# Designing a nanobody against Cmr5

The target is Cmr5 from Caldicoprobacter faecalis, a protein associated with type III-B CRISPR defense. The site is mostly helical, with a greasy patch around a phenylalanine and a neighboring loop that carries an aspartate.

Target sequence: MYSSLESIINDVAFKIVERGVLADKGEIDNFLGVLSGDGVYAMWVYAKSKGKDEKLMNELKPVLQRIVPDKFRDGNDYESFFKEIAEDLPTLLFVKDILERILTYARYHAKAMEGSR

Starting nanobody: EVQLVESGGGLVEAGGSLRLSCVASGLTLVIRAMAWFRQVPGQEREFVSHIKRSDGSTYYADSVKGRFTISRDNAKNAMYLQMNELKPDDTAVYYCAALGPAVSVTTDPESYLFWGQGTQVTVSS

Backbone model:
Amino acid sequence: MYSSLESIINDVAFKIVERGVLADKGEIDNFLGVLSGDGVYAMWVYAKSKGKDEKLMNELKPVLQRIVPDKFRDGNDYESFFKEIAEDLPTLLFVKDILERILTYARYHAKAMEGSR
Amino acid sequence: EVQLVESGGGLVEAGGSLRLSCVASGLTLVIRAMAWFRQVPGQEREFVSHIKRSDGSTYYADSVKGRFTISRDNAKNAMYLQMNELKPDDTAVYYCAALGPAVSVTTDPESYLFWGQGTQVTVSS
Repeated sequence: MYSSLESIINDVAFKIVERGVLADKGEIDNFLGVLSGDGVYAMWVYAKSKGKDEKLMNELKPVLQRIVPDKFRDGNDYESFFKEIAEDLPTLLFVKDILERILTYARYHAKAMEGSR
Repeated sequence: EVQLVESGGGLVEAGGSLRLSCVASGLTLVIRAMAWFRQVPGQEREFVSHIKRSDGSTYYADSVKGRFTISRDNAKNAMYLQMNELKPDDTAVYYCAALGPAVSVTTDPESYLFWGQGTQVTVSS
């Protein structure tokens, strides 16, 4: 198996916590709640409202390039990307699922770090 | 979230036939195409055949064309590989793979995101 999707997901989730992109379990839960309840675009807008959109997207870039290479291009045109995938339900559902998995693993990492104190 | 489970492998004499099955589960809506790959220990995975979800169009590696037939049952989220006129050179682990929605259909195993655990096919002389 080449670089597996699960391996990439785990690596990105770890870096989100390690690099402090999302501060703690509570903040991760807020992002996961917005993603699950309101969708992918809403989560990105939420990240912007917290001043975290650039840092979060920098960590997500490797996974997006892997899973949606026909839709995701290098650069800072993230708003156009999220609007574009909203027009393609299978792609939107796939991206949403992967982001939910990333945030879920990030939550586990943050919880484990709290427990190791 | 998308899981693929192969079955139907085994031991068969040269000239014989086998039918492989792969059942997809989970968020199967995201699957654009399904494929069979095979691997001999110490070698890279070799493309065998793929089938598109949208129109059922098929494509075969030259080494199996005319002997292997790929098909699918959309209602069961299943894909099949009918292998006829089997040769010792067909001996390998056969893998089911699936392609996500925003990836061009391809024979490159690196583009496939979802993989089964594989099923052994052994063709004796």

Residues are numbered sequentially along each chain, without an antibody scheme. At the start, the nanobody's CDR1 meets target F94 and D97, while CDR3 spans target P90, T91 and F94 and the stretch from R66 to D70.

All structures and binding outcomes here are computed, and none has been tested at the bench. Each trial mutates the template, meaning the best design so far.

Trial 1. P109F+S111W changes two CDR3 residues. P109 has no steady target contact, and S111 only grazes target R66. This form is predicted to perform better than the starting design and becomes the template. W111 packs against target R66 and P69, and binder L113 picks up target L5. The broad indole probably covers surface that serine cannot reach. F109 makes no steady contact, though an indirect contribution remains possible.

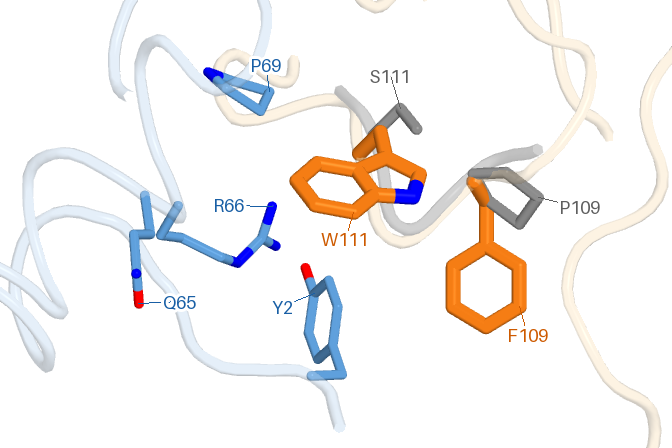
S111W and P109F near target R66 and P69, with old side chains in gray, new ones in orange and target residues in blue. Throughout, dashed lines are the polar contacts of just the one model drawn; a bond that most other predictions lack is treated as absent in the text.

Trial 2. A102I+S104T+F114L is all in CDR3. A102 lies against target V68 and K71 and shares a backbone hydrogen bond with D70. S104 also hydrogen bonds to target D70, and F114 rests on target L5 and F94. Predicted binding gets much worse, and no reliable pose emerges. Branched side chains may crowd the close approach to D70, while leucine gives up an aromatic ring.

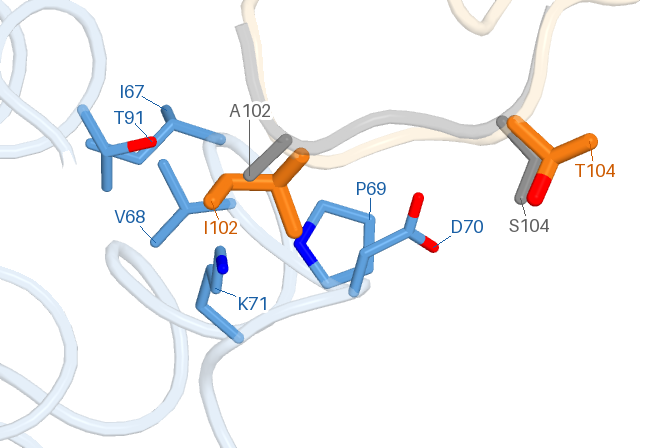
A102I and S104T, overlaid on the template's pose, beside target V68, D70 and K71.

Trial 3. V30W+F114L alters two residues touching target F94, one in CDR1 and one in CDR3. The computed call is a large loss, with no convincing placement on the target. Tryptophan may be too bulky for valine's spot, or the ring at 114 may be missed.

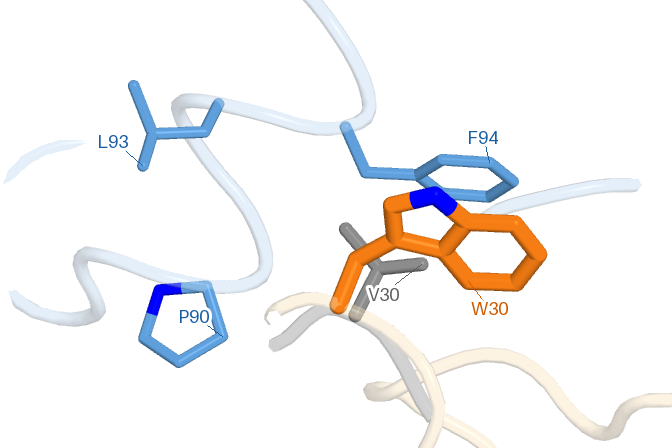
V30W near target P90, L93 and F94.

Trial 4. In L27F+R32L+S104G, CDR1's L27 sits on target L93 and D97, while R32 forms a salt bridge with target D70, the hydrogen-bond partner of S104. The variant is predicted to perform far worse than the template, and its pose is uncertain. Leucine has no charge and glycine no hydroxyl, so weaker anchoring at D70 is plausible, though F27 could also fit poorly.

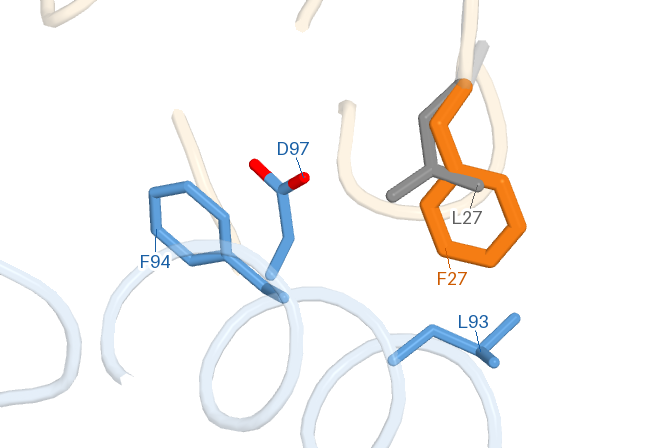
L27F, overlaid on the template's pose, beside target L93, F94 and D97.

Trial 5. L29Y+P101M replaces a CDR1 leucine that brushes target P90 and L93, and a CDR3 proline nestled against target P90, T91 and F94. Modeled binding falls sharply, leaving no dependable pose. Proline offers a compact nonpolar surface and a restrained backbone, which flexible methionine probably cannot reproduce. The larger Y29 may add crowding.

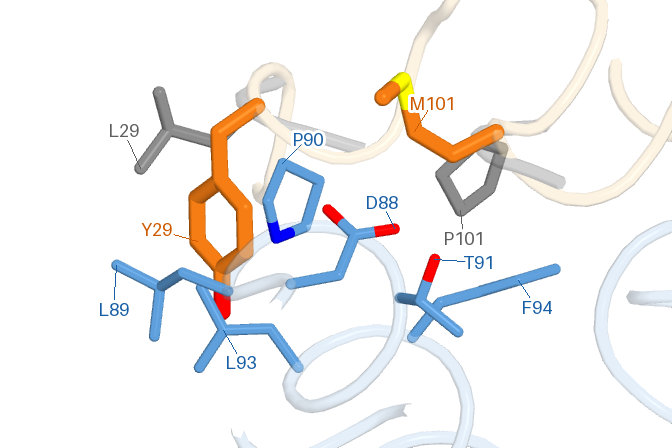
P101M and L29Y, overlaid on the template's pose, near target P90, T91, L93 and F94.

Trial 6. V103F+F114I moves an aromatic ring within CDR3. V103 contacts target P69, and F114 contacts target L5 and F94. The predicted result is a heavy loss, without a trustworthy complex. Every aliphatic replacement at 114 so far has accompanied a drop, suggesting that a flat ring suits this spot, but F103 could also be too large.

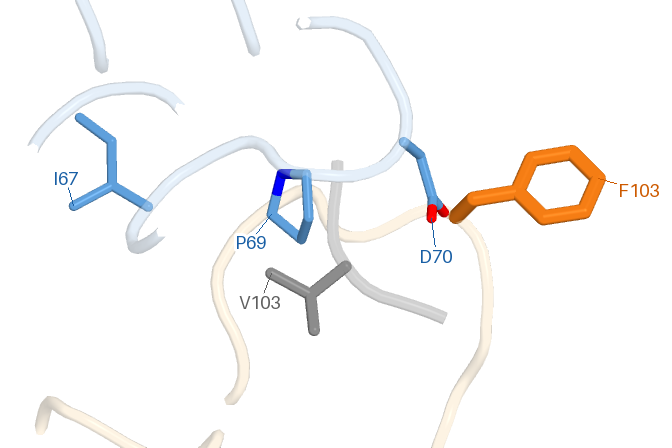
V103F, overlaid on the template's pose, beside target I67, P69 and D70.

Trial 7. V30I+E110I+F114Y involves both loops. V30 touches target F94, and F114 touches target L5 and F94. CDR3's E110 lies against target Y2 and makes a backbone hydrogen bond to R66. This form is predicted to outperform the template and takes its place, carrying F109 and W111 along. I30 reaches target L93 as well as F94, and Y114 keeps both ring contacts. I110 loses target Y2 but retains the backbone bond, which needs no particular side chain. Slightly fuller nonpolar packing may explain the gain, but the credit cannot be divided.

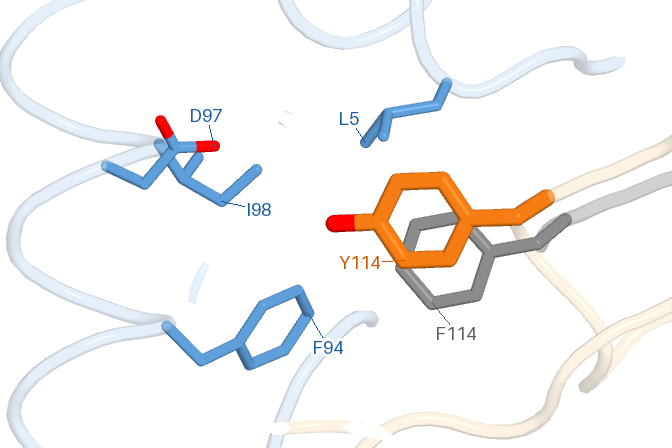
F114Y among target L5, F94, D97 and I98.

Trial 8. W111V+L113I changes the CDR3 residues that cover target R66 and P69, and target L5 and I67, respectively. Expected binding gets much worse, and the nanobody finds no clear pose. Valine offers far less surface than tryptophan, and isoleucine branches closer to the backbone than leucine. Either could loosen the packing.

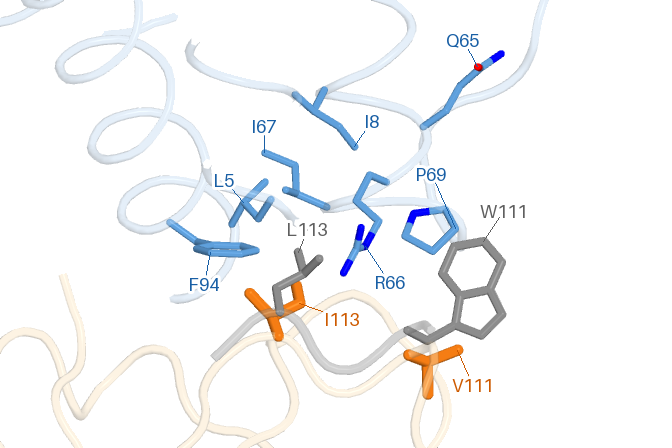
L113I and W111V near target L5, R66, I67 and P69.

Trial 9. L27P+P101R+W111Y touches three parts of the interface. L27 meets target L93 and D97, P101 meets target P90, T91 and F94, and W111 meets target R66 and P69. The computed verdict is a large loss, with the placement unresolved. Arginine brings charge to a largely nonpolar patch, proline may distort CDR1, and tyrosine shrinks the ring at 111. Any of these could be responsible.

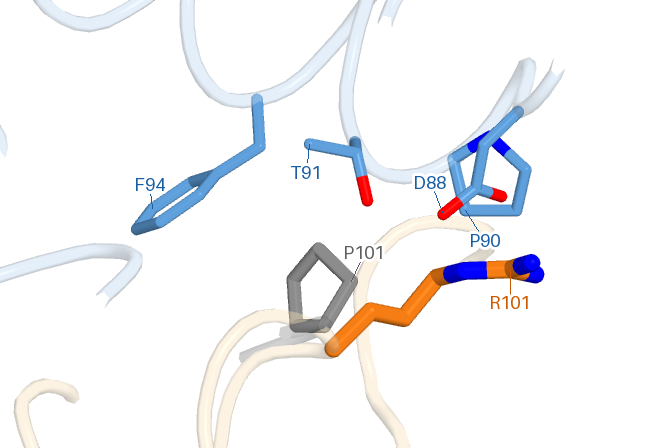
P101R, overlaid on the template's pose, near target P90, T91 and F94.

Trial 10. I110E+L113I+Y114F restores two starting residues and swaps leucine for its isomer. I110 bonds through its backbone to target R66, L113 contacts target L5 and I67, and Y114 contacts target L5 and F94. The variant is predicted to perform far below the template. E110 keeps the backbone bond, but I113 shifts to target R66 and F94, and F114 retains only F94. Farther away, binder E1, L27 and I30 lose their packing on target R101, D97 and L93, respectively. The spread of these losses suggests that the whole nanobody sits differently.

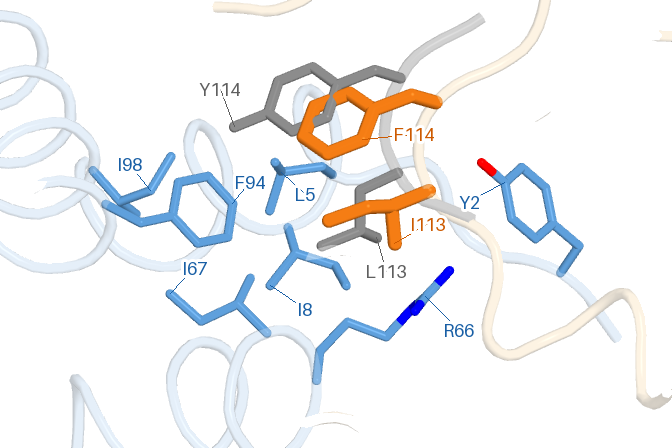
L113I and Y114F near target L5, R66, I67 and F94.

Trial 11. Y112A+L113I pairs a CDR3 tyrosine lacking steady target contact with the leucine on target L5 and I67. Predicted binding drops steeply, and no credible pose appears. All three variants with I113 have fared badly, hinting that leucine's shape matters. Y112 might also support the loop from within, something target contacts would not reveal.

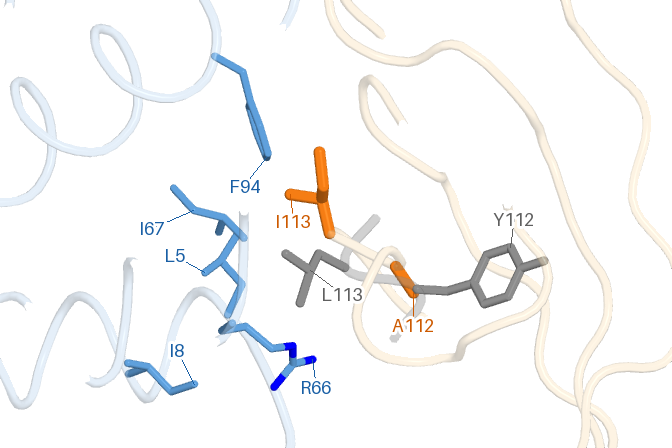
L113I and Y112A near target L5, I67 and F94.

Trial 12. I110E+W111S reverts two neighbors, one backbone-bonded to target R66 and the other covering target R66 and P69. The modeled outcome is a major loss. E110 keeps its bond and regains target Y2, but S111 has no steady contact. Recovering Y2 apparently cannot offset the missing indole, although glutamate may carry a cost of its own.

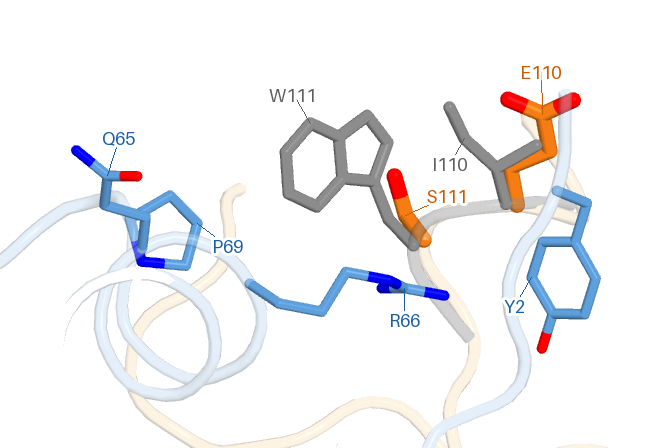
I110E and W111S beside target Y2, R66 and P69.

Trial 13. L29S+W111S puts serines in place of the leucine skimming target P90 and L93 and the tryptophan on target R66 and P69. This form is predicted to do far worse than the template. S29 keeps the same faint contacts, while S111 has no steady hold. With little visible change at 29, the lost tryptophan is the likelier cause, though L29 could help shape CDR1.

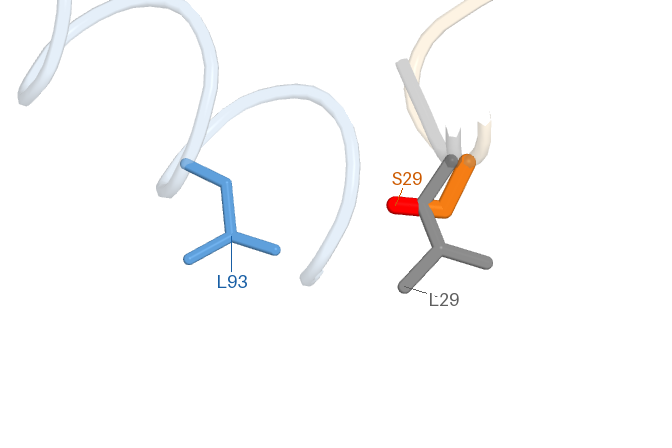
L29S near target L93.

Trial 14. I30S+I110E+Y114F changes the residue on target L93 and F94, the one bonded to target R66, and the ring on target L5 and F94. Computed binding gets much worse. S30 and F114 each touch only F94, and binder E1 loses its packing on target R101. E110 keeps its bond and again reaches target Y2. Thinner coverage of the nonpolar patch is a reasonable explanation.

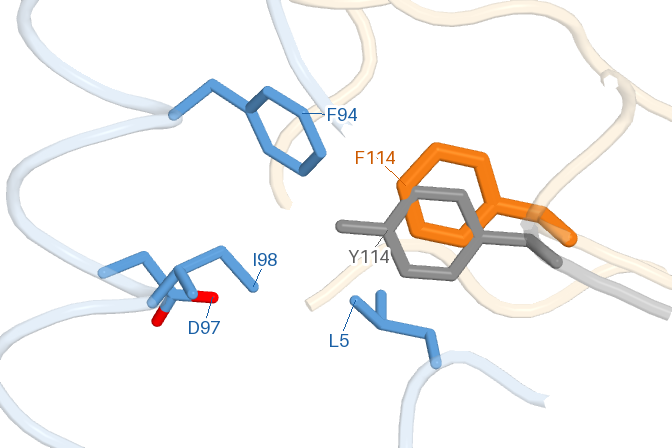
Y114F among target L5, F94, D97 and I98.

Trial 15. L27M+P101I+F109D alters L27, on target L93 and D97, and P101, on target P90, T91 and F94, along with F109, which has no steady contact. The predicted call is a large loss, and the pose is undetermined. Methionine, arginine and isoleucine at 101 have each accompanied a drop, so proline's ring may matter more than greasiness alone. M27 and the new charge at 109 could also contribute.

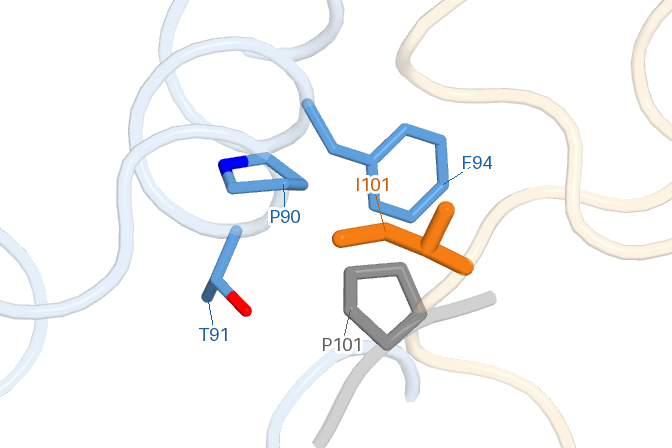
P101I beside target P90, T91 and F94.

Trial 16. I30R+L113A replaces the isoleucine on target L93 and F94 and the leucine on target L5 and I67. The variant is predicted to perform far worse than the template, with no well-defined pose. Arginine puts a long, charged chain on greasy surface, and alanine is probably too short to span leucine's contacts.

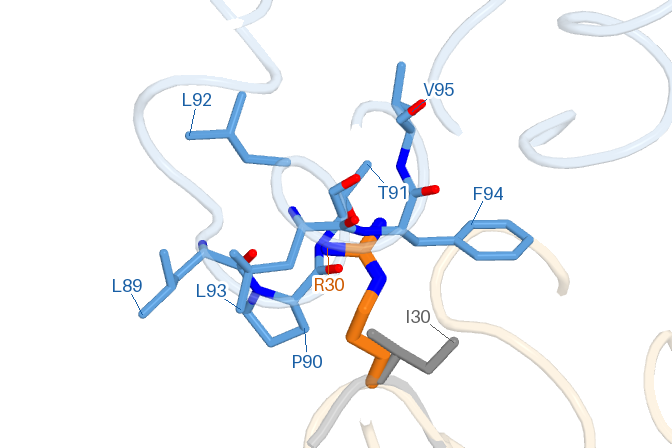
I30R, overlaid on the template's pose, near target P90, L93 and F94.

The best design overall comes from trial 7 and carries V30I+P109F+E110I+S111W+F114Y. It is predicted to bind far better than the start, with moderate confidence in the modeled interface.

Final nanobody: EVQLVESGGGLVEAGGSLRLSCVASGLTLIIRAMAWFRQVPGQEREFVSHIKRSDGSTYYADSVKGRFTISRDNAKNAMYLQMNELKPDDTAVYYCAALGPAVSVTTDFIWYLYWGQGTQVTVSS

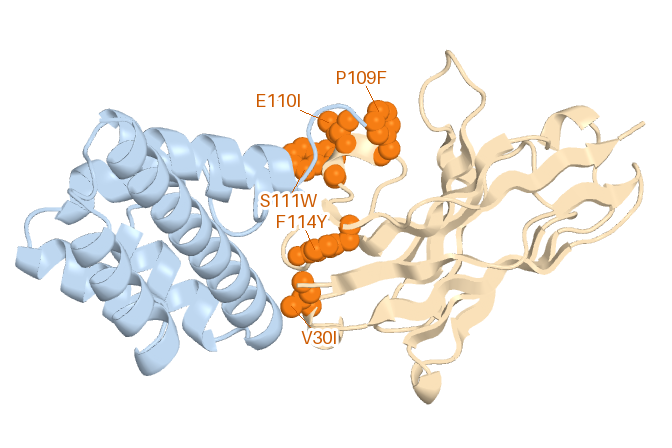
The final complex, with the target in pale blue, the nanobody in pale orange and side chains that differ from the start as orange spheres.

So what does Cmr5 want? Every trial combines mutations, so single-position preferences are inferences. Around target L93 and F94, the predictions favor medium-sized nonpolar side chains at binder L27 and I30, with a compact proline at 101. They favor leucine at 113 against target L5 and I67, and an aromatic ring at 114 across target L5 and F94, with tyrosine in the best design. Target R66 and P69 appear best covered by tryptophan at 111, beside a backbone hydrogen bond from I110.

At the target's loop, the predictions favor keeping binder A102 and V103 small, with the A102 backbone, the S104 hydroxyl and the R32 charge all engaging target D70. They argue against crowding that loop, stripping its polar partners, putting charge or much greater bulk at 30, replacing P101, shrinking W111, reshaping L113 or removing the ring at 114.